Biochemist: This site on CutA1 from Methanococcus voltae mixes acidic side chains, tyrosines and polar loops. How does a nanobody make contacts there that repay the cost of displacing water?

The target is: MILIYSTFPSLNSAKSISELLLEKKLIFCANFWEHNSLYLGKTSDTLDYNEKILKNMDDGNSQIITSYEVGVVYKTSSKNWNELCNLFSEIHPYSTPILLKINVEELNSEFKEHLSNYGFK

The starting nanobody is: QVQLVEYGGGSVQAGGYLRLSCVASGSIFRTNNMGWYRQAPGKERELVASITRKDYKEYADSVKGRFTISRDNAKNTVYLQMNSLKPEDTAVYYCAALAKTEYDLPYWGQGTQVTVSS

Modelled complex:
Amino acid sequence: MILIYSTFPSLNSAKSISELLLEKKLIFCANFWEHNSLYLGKTSDTLDYNEKILKNMDDGNSQIITSYEVGVVYKTSSKNWNELCNLFSEIHPYSTPILLKINVEELNSEFKEHLSNYGFK
Amino acid sequence: QVQLVEYGGGSVQAGGYLRLSCVASGSIFRTNNMGWYRQAPGKERELVASITRKDYKEYADSVKGRFTISRDNAKNTVYLQMNSLKPEDTAVYYCAALAKTEYDLPYWGQGTQVTVSS
Repeated sequence: MILIYSTFPSLNSAKSISELLLEKKLIFCANFWEHNSLYLGKTSDTLDYNEKILKNMDDGNSQIITSYEVGVVYKTSSKNWNELCNLFSEIHPYSTPILLKINVEELNSEFKEHLSNYGFK
Repeated sequence: QVQLVEYGGGSVQAGGYLRLSCVASGSIFRTNNMGWYRQAPGKERELVASITRKDYKEYADSVKGRFTISRDNAKNTVYLQMNSLKPEDTAVYYCAALAKTEYDLPYWGQGTQVTVSS
């Protein structure tokens, strides 16, 4: 079993892609949540519709930007990693998305059995 | 320097059609997914359609079945075919090069007005 972490620019894209992956049986489950990030930007930067200026910095050149994002964790089998990476290169809204593979060392036996009933391990 | 130029906006009666095009620089077209957004007066900008570098397409629910996004890689051009237009489709339409990562900014065109009269 592995977890895959990624981020999406909107709830709709996270949901739509998760539905596709479930339909293809490439994931057992997707957990996603809306969140904000804070980061430095330049006052000359153009903001996306998801971004707002939180604070202008005292140097006159910098600002703290808050943005809306959706984090996603997929639960799947290690064997699906390469296929998922290839598919994300085609369908992910970001052209170079973050994809973090997290190996699960252990899980409880009842849940391991549950996964295997759906063809995941 | 990034350049996105929209063409094809205008006025049309309800039920009509328009085709928008957007010419992007070649480096952006190869590295970024592309999209169309719109902004009606007093409303926030919303995604209308997007297309990945590998031709995967997404649409807002309000335009599904009426609008079609496509790309021509040889011309670095993205199209939005808008059929069965409604007065509620009236907006400024923006071509966008979508962000590459969660840490990158998108690029926007200047926008083109689409007006649908009843």

Structural biologist: Each mutation tests that balance. All the structures and outcomes here are computed, with designs judged at the modelled interface, and none is measured. Numbering runs sequentially along each chain, without antibody conventions.

Biochemist: Take the binder's CDR3, with proline in place of Glu102, phenylalanine in place of Leu105 and alanine in place of Pro106. Tighter or looser?

Structural biologist: Looser, by prediction. Originally, Glu102 hydrogen-bonds to target Thr7, Leu105 rests against target Asp45 and Thr46, and Pro106 against target Asp48. The variant has no reliable pose, and the three effects cannot be separated here.

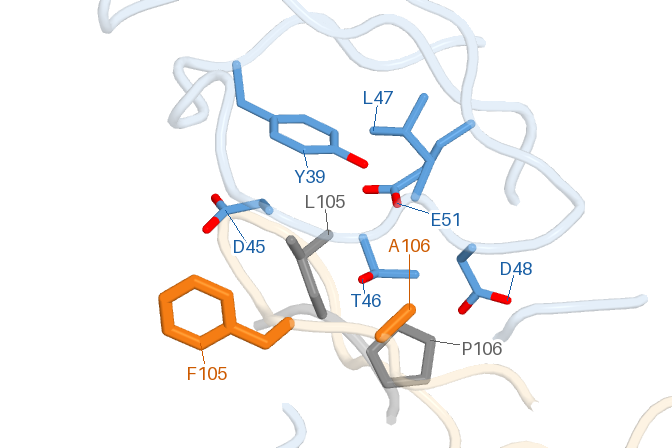
Phenylalanine 105 and alanine 106 near target Asp45, Thr46 and Asp48, with old side chains gray, new ones orange and target residues blue. These views use one predicted model apiece and draw its polar contacts as dashes; the text goes by what most predictions agree on, which may be fewer bonds.

Biochemist: True or false: aspartate in place of Glu102 changes little.

Structural biologist: False; predicted binding deteriorates, and the pose is uncertain. Glu102 lies near the like charge of target Glu69. Aspartate keeps that charge and may be too short to reach target Thr7.

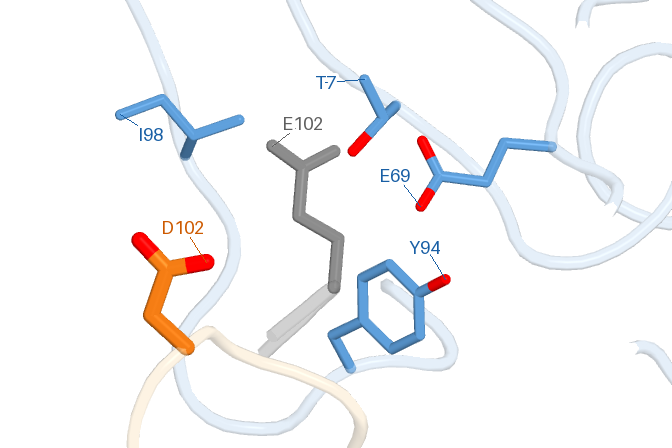
Aspartate 102 laid onto the earlier pose, near target Thr7, Glu69 and Tyr94.

Biochemist: Does glutamate in place of Leu98, also in CDR3, weaken the interaction?

Structural biologist: No, the modelled interaction is essentially unaffected. Either residue only grazes target Pro93, which may explain the tolerance, although binder Tyr37 loses contact with target Tyr49. The starting design stays.

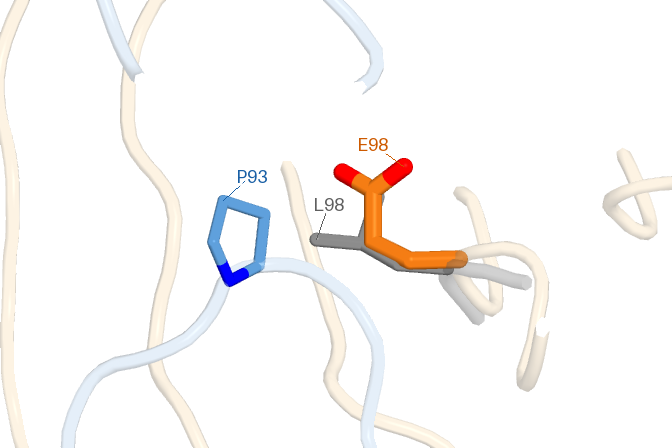
Glutamate in place of Leu98, beside target Pro93.

Biochemist: How does affinity change with tyrosine in place of Lys100?

Structural biologist: Predicted affinity falls. Lys100 pairs its backbone with that of target Ser95 and Thr96. A bulky ring might disturb that pairing, but the variant cannot be placed reliably enough to tell.

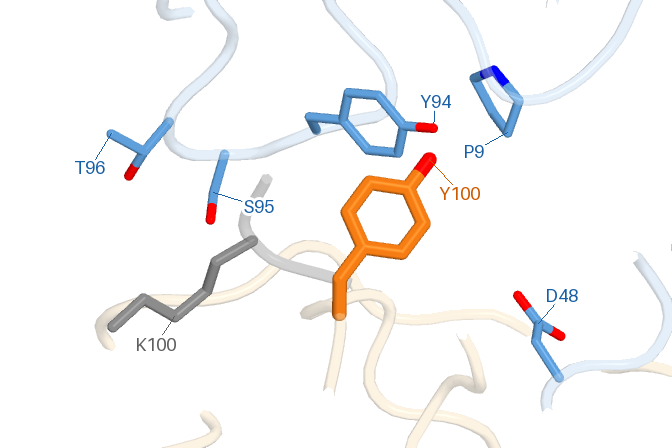
Tyrosine 100 laid onto the earlier pose, near target Tyr94, Ser95 and Thr96.

Biochemist: Is the target held more firmly with isoleucine in place of Lys54, in CDR2?

Structural biologist: No, less firmly in the prediction, with no dependable pose. Lys54 hydrogen-bonds to target Ser89 and lies against target Glu90. Isoleucine has neither a side-chain donor nor a positive charge, so it probably suits this polar helix end poorly.

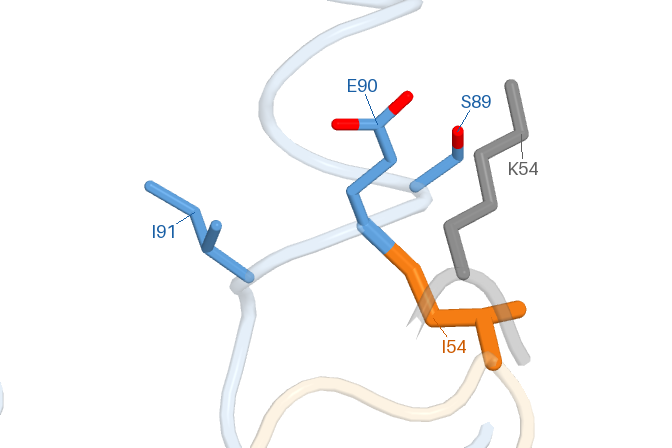
Isoleucine in place of Lys54, near target Ser89 and Glu90.

Biochemist: Should we expect improvement from histidine in place of Leu98?

Structural biologist: No, expect a decline, along with an uncertain pose. Leucine hardly meets target Pro93 and glutamate is tolerated here, so the contacts don't explain it.

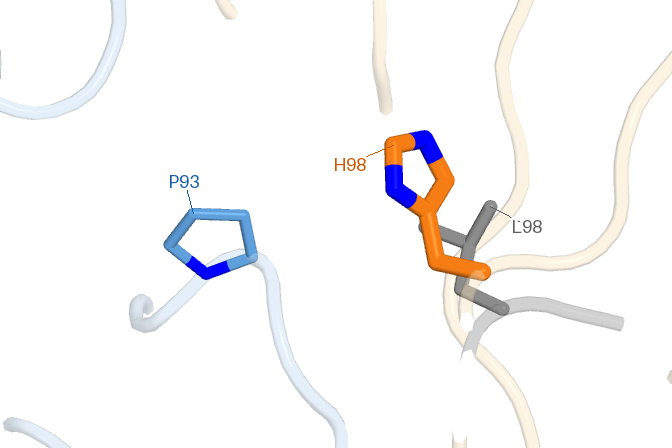
Histidine in place of Leu98, beside target Pro93.

Biochemist: With proline in place of Glu102 on its own, is binding tighter or looser?

Structural biologist: Tighter, as modelled, making this the best design so far. Proline gives up the bond to target Thr7 and packs against target Tyr94 and Ile98. Removing a negative charge beside target Glu69 probably helps, and the ring may steady the loop. The earlier triple mutant's decline therefore seems to come from position 105, 106 or both.

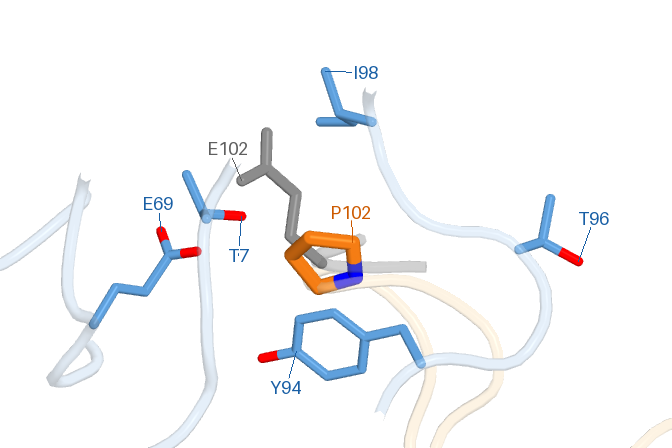
Proline in place of Glu102, near target Glu69, Tyr94 and Ile98.

Biochemist: True or false: little changes when we add methionine in place of Asn33, leucine in place of Lys100 and isoleucine in place of Thr101.

Structural biologist: False; computed binding deteriorates sharply, and no clear pose emerges. Asn33, in CDR1, hydrogen-bonds to the backbone of target His92 and Pro93, while the other two meet the Ser95–Thr96 stretch. Three hydrophobic replacements may leave polar groups unpartnered, though none can be singled out.

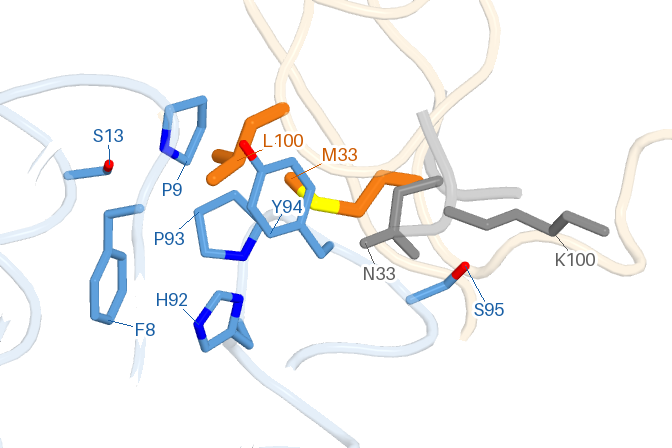
Methionine 33 and leucine 100 laid onto the earlier pose, near target His92, Pro93 and Ser95.

Biochemist: Consider aspartate in place of Ala99, alanine in place of Lys100, serine in place of Asp104 and lysine in place of Pro106. Do they weaken the interaction?

Structural biologist: No, the predicted interaction tightens, and all four carry forward. The pose shifts. Position 99 trades packing on target Tyr94 for a hydrogen bond to the Thr96 backbone, while position 100 trades its backbone pairing for packing on that tyrosine. Lys106 still meets target Asp48 and adds a salt bridge to target Glu51, which Asp104 had brushed; Ser104 makes no steady contact. Binder Asn33 gains bonds to target Tyr94 and Ser95, while binder Thr31 loses its bond to Ser95. Better charge matching is plausible, but the credit belongs to the group.

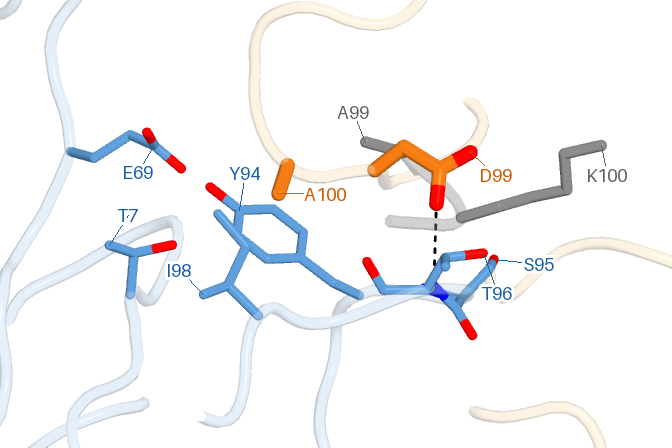
Aspartate 99 and alanine 100 near target Tyr94, Ser95 and Thr96, with the old binder laid onto the new pose.

Biochemist: What happens to affinity with arginine in place of that Ala100?

Structural biologist: Predicted affinity falls. Arginine keeps the contact with target Tyr94 and even forms a salt bridge with target Glu69, but binder Pro102 loses its packing on target Tyr39. Accommodating the long, charged side chain may cost more than the bridge returns.

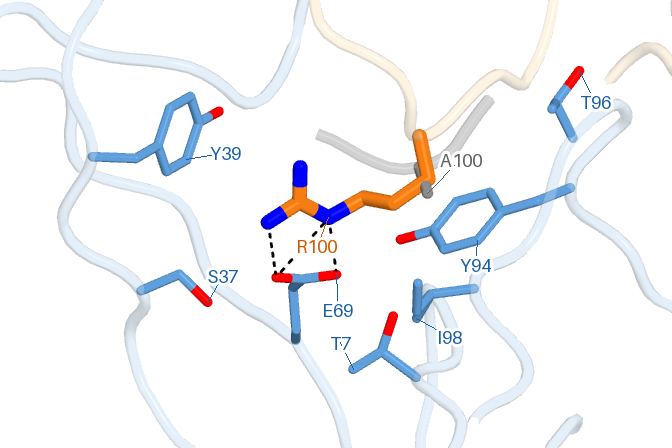
Arginine in place of Ala100, near target Tyr39, Glu69 and Tyr94.

Biochemist: Is the hold firmer with glutamine in place of Asn33, serine in place of Ala96, phenylalanine in place of Leu98 and tyrosine in place of Asp99?

Structural biologist: No, it is predicted to be much less firm, with no trustworthy pose. In the best design so far, Ala96 touches target Tyr49, Leu98 now pairs its backbone with target Ser95, and Asn33 and Asp99 bond to the same target loop. Larger side chains could disrupt that network at several points.

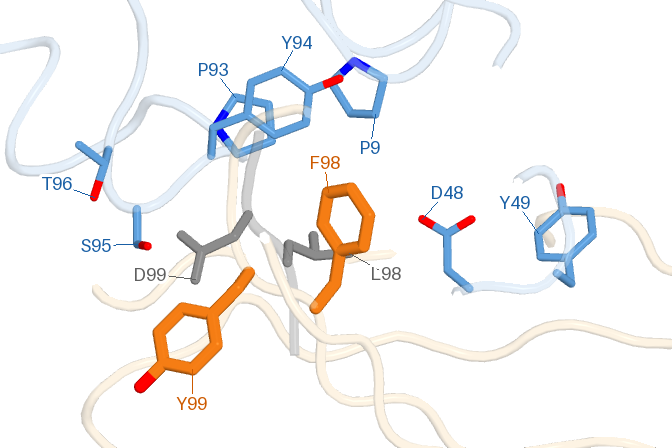
Phenylalanine 98 and tyrosine 99, near target Pro93, Tyr94, Ser95 and Thr96.

Biochemist: Would we expect tryptophan in place of Asn32, in CDR1, to improve the binder?

Structural biologist: Yes, improvement is expected, and it becomes the best design so far. Like asparagine, tryptophan scarcely touches target Ser95. However, binder Asn33 gains packing on target Tyr94 and Ser95, and binder Arg53 bonds to the Ser95 backbone. The benefit looks indirect, perhaps through positioning its neighbours.

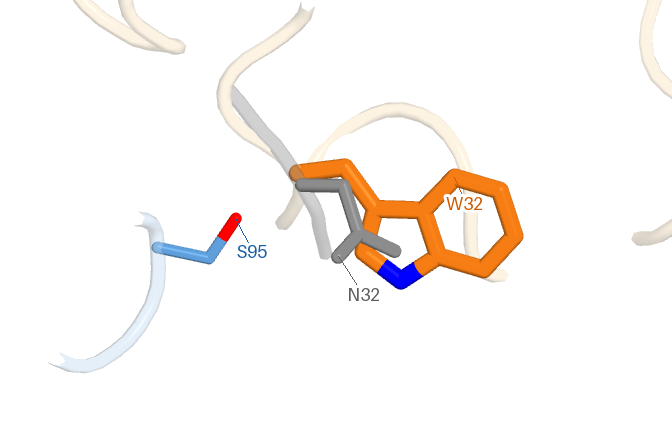
Tryptophan in place of Asn32, near target Ser95.

Biochemist: Now take aspartate in place of Asn33, asparagine in place of Leu98, proline in place of Ala100 and glycine in place of Ser104. Tighter or looser?

Structural biologist: Far looser in the model, and the pose is unresolved. Aspartate lacks the amide hydrogens Asn33 can donate to backbone carbonyls, and glycine cannot keep a side-chain bond where Ser104 now reaches target Asp48. Packing by Leu98 and Ala100 on target Tyr94 is also at stake. Any of these could contribute.

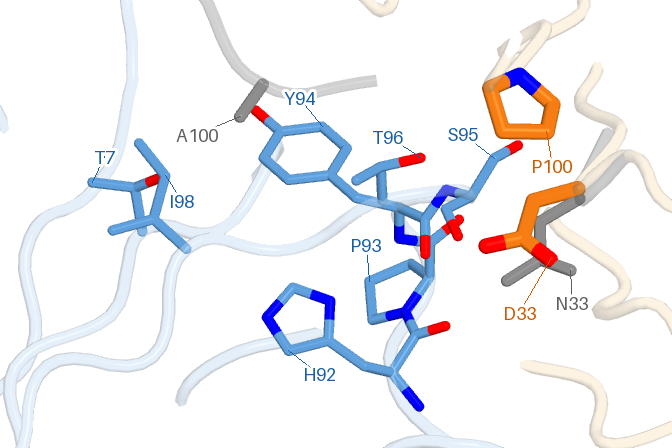
Aspartate 33 and proline 100 laid onto the earlier pose, near target His92, Pro93 and Tyr94.

Biochemist: True or false: tyrosine in place of Pro102 makes little difference.

Structural biologist: False; predicted binding deteriorates greatly, leaving no convincing pose. Proline packs against target Tyr39. Tyrosine is also uncharged, so avoiding negative charge seems insufficient; proline's compactness or rigidity probably matters too.

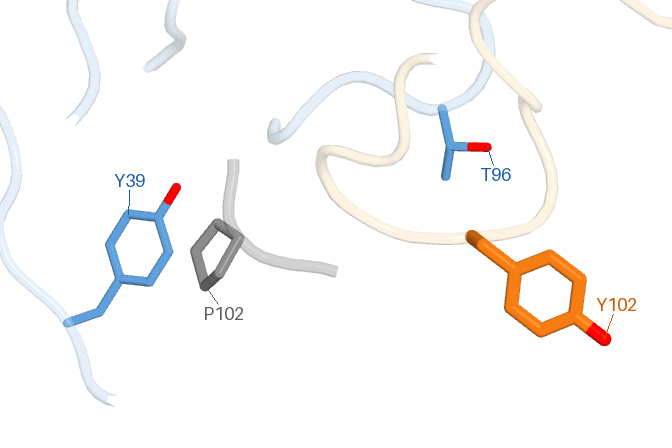
Tyrosine 102 laid onto the earlier pose, near target Tyr39 and Thr96.

Biochemist: Do aspartate in place of Thr31, asparagine in place of Glu58 and phenylalanine in place of Tyr103 weaken the interaction?

Structural biologist: No, the computed interaction tightens, and all three are kept. In CDR2, Asn58 preserves glutamate's hydrogen bond to target Ser16 and adds packing on target Ser13. Position 31 still only skims target Ser95, position 103 has no steady contact either way, and binder Thr101 leaves target Ser67. The neutral amide is a plausible contributor, but its effect is not isolated.

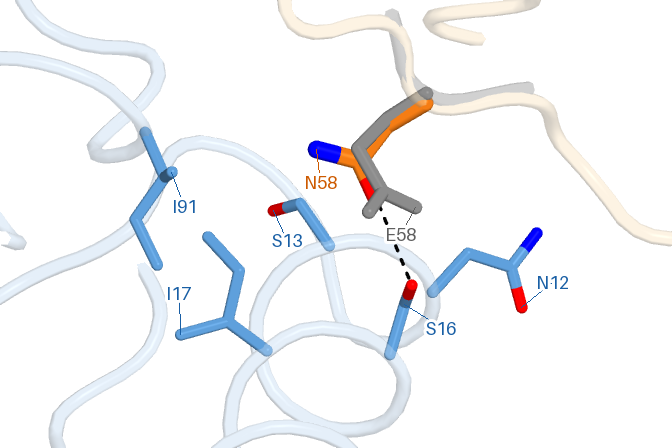
Asparagine in place of Glu58, near target Ser13 and Ser16.

Biochemist: Describe the change with proline in place of Thr52, phenylalanine in place of Tyr56 and proline in place of Ala97.

Structural biologist: Predicted affinity falls steeply, and the binder's placement is uncertain. Thr52 bonds to the backbone of target Glu90, Tyr56 packs on target Leu20 and Ile91, and Ala97 has no steady contact. The mutations remove two hydroxyls and constrain the backbone twice, so there are several possible causes.

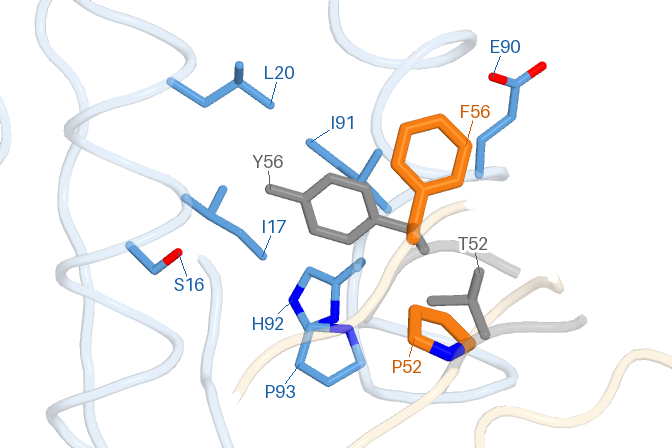
Proline 52 and phenylalanine 56 laid onto the earlier pose, near target Leu20, Glu90 and Ile91.

Biochemist: Does glutamine in place of Asn33, alone, hold the target more firmly?

Structural biologist: No, much less firmly by prediction, without a reliable pose. Asn33 bonds to the backbone of target His92, Pro93 and Tyr94. Glutamine offers the same amide one carbon farther out, which suggests that exact reach matters. Every design replacing this asparagine fares much worse.

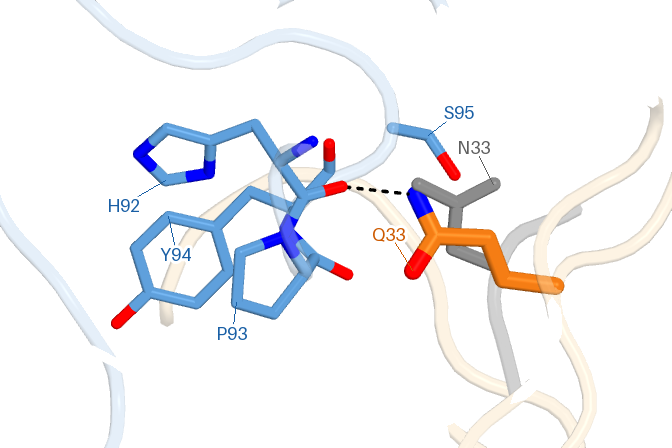
Glutamine in place of Asn33, near target His92, Pro93, Tyr94 and Ser95.

Biochemist: Should we expect improvement from proline in place of Asp99?

Structural biologist: No, expect a large decline. The hydrogen bond to the target's Thr96 backbone disappears, and proline only brushes target Tyr94 and Ser95. Binder Arg53, Ala100 and Ser104 also lose contacts, with target Ser95, Ile98 and Asp48 respectively, suggesting that the disturbance spreads.

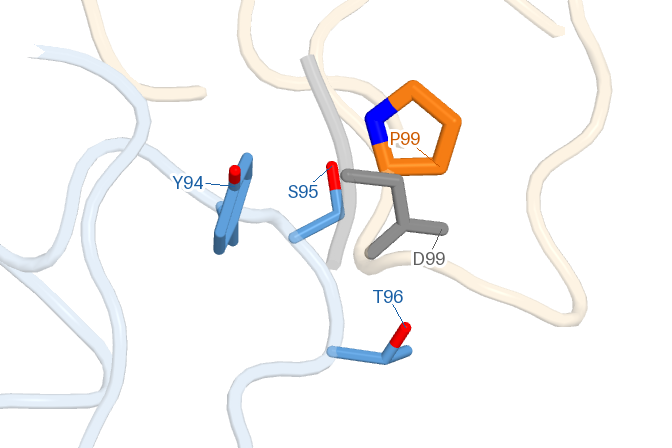
Proline in place of Asp99, near target Tyr94, Ser95 and Thr96.

Biochemist: With tyrosine in place of Asp31, phenylalanine in place of Tyr56 and tyrosine in place of Leu98, is binding tighter or looser?

Structural biologist: Much looser, as predicted, with the pose in doubt. Asp31 is peripheral, but Tyr56 covers target Leu20 and Ile91, and Leu98 fits against target Pro93 and Tyr94. A ring at 98 might crowd that loop. Both designs with Phe56 fare much worse, yet neither isolates the lost hydroxyl.

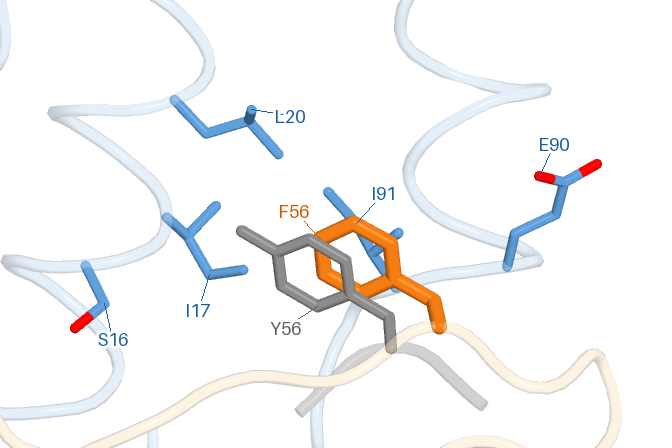
Phenylalanine in place of Tyr56, near target Leu20 and Ile91.

Biochemist: Which design is best overall?

Structural biologist: The one combining Asp31, Trp32, Asn58, Asp99, Ala100, Pro102, Phe103, Ser104 and Lys106. Its predicted binding is far better than the start's, and its interface is modelled with confidence.

Its sequence is: QVQLVEYGGGSVQAGGYLRLSCVASGSIFRDWNMGWYRQAPGKERELVASITRKDYKNYADSVKGRFTISRDNAKNTVYLQMNSLKPEDTAVYYCAALDATPFSLKYWGQGTQVTVSS

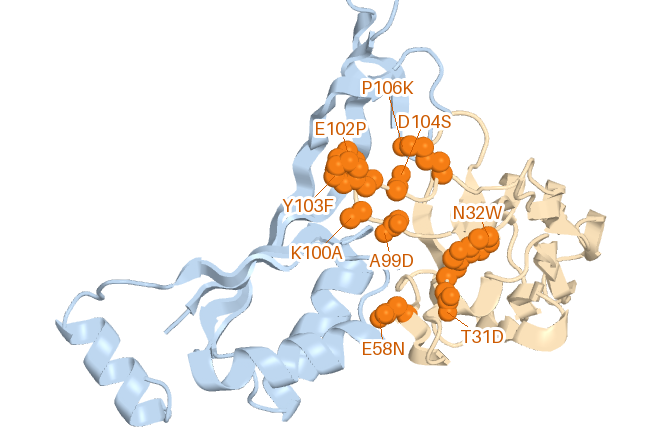
The final complex, with the target pale blue, the binder pale orange and side chains that differ from the start as orange spheres.

Biochemist: So what does this target want from a binder?

Structural biologist: The predictions favor precise hydrogen bonding to the backbone of its His92–Thr96 loop. On the binder, that means asparagine at 33, supported by Arg53, Asp99 and the backbone of Leu98. They favor compact side chains at 100 and 102, alanine and proline, and tryptophan at 32, apparently as indirect support.

Along the target's helices, they favor keeping the binder's polar Thr52 and Lys54 by Glu90, aromatic Tyr56 on Leu20 and Ile91, and a hydrogen-bonding residue at 58. Near the target's acidic Asp48 and Glu51, the preferred design carries Ser104 and Lys106, though these arrive as part of a group. Framework Tyr37 and Trp108 pack against target Tyr49.

The predictions argue against changing the binder's Asn33, or placing proline at 99, isoleucine at 54, histidine at 98, bulk at 100, or an acid or a large aromatic ring at 102. Even a new salt bridge can accompany weaker predicted binding, so fit to the surrounding loop appears to come first.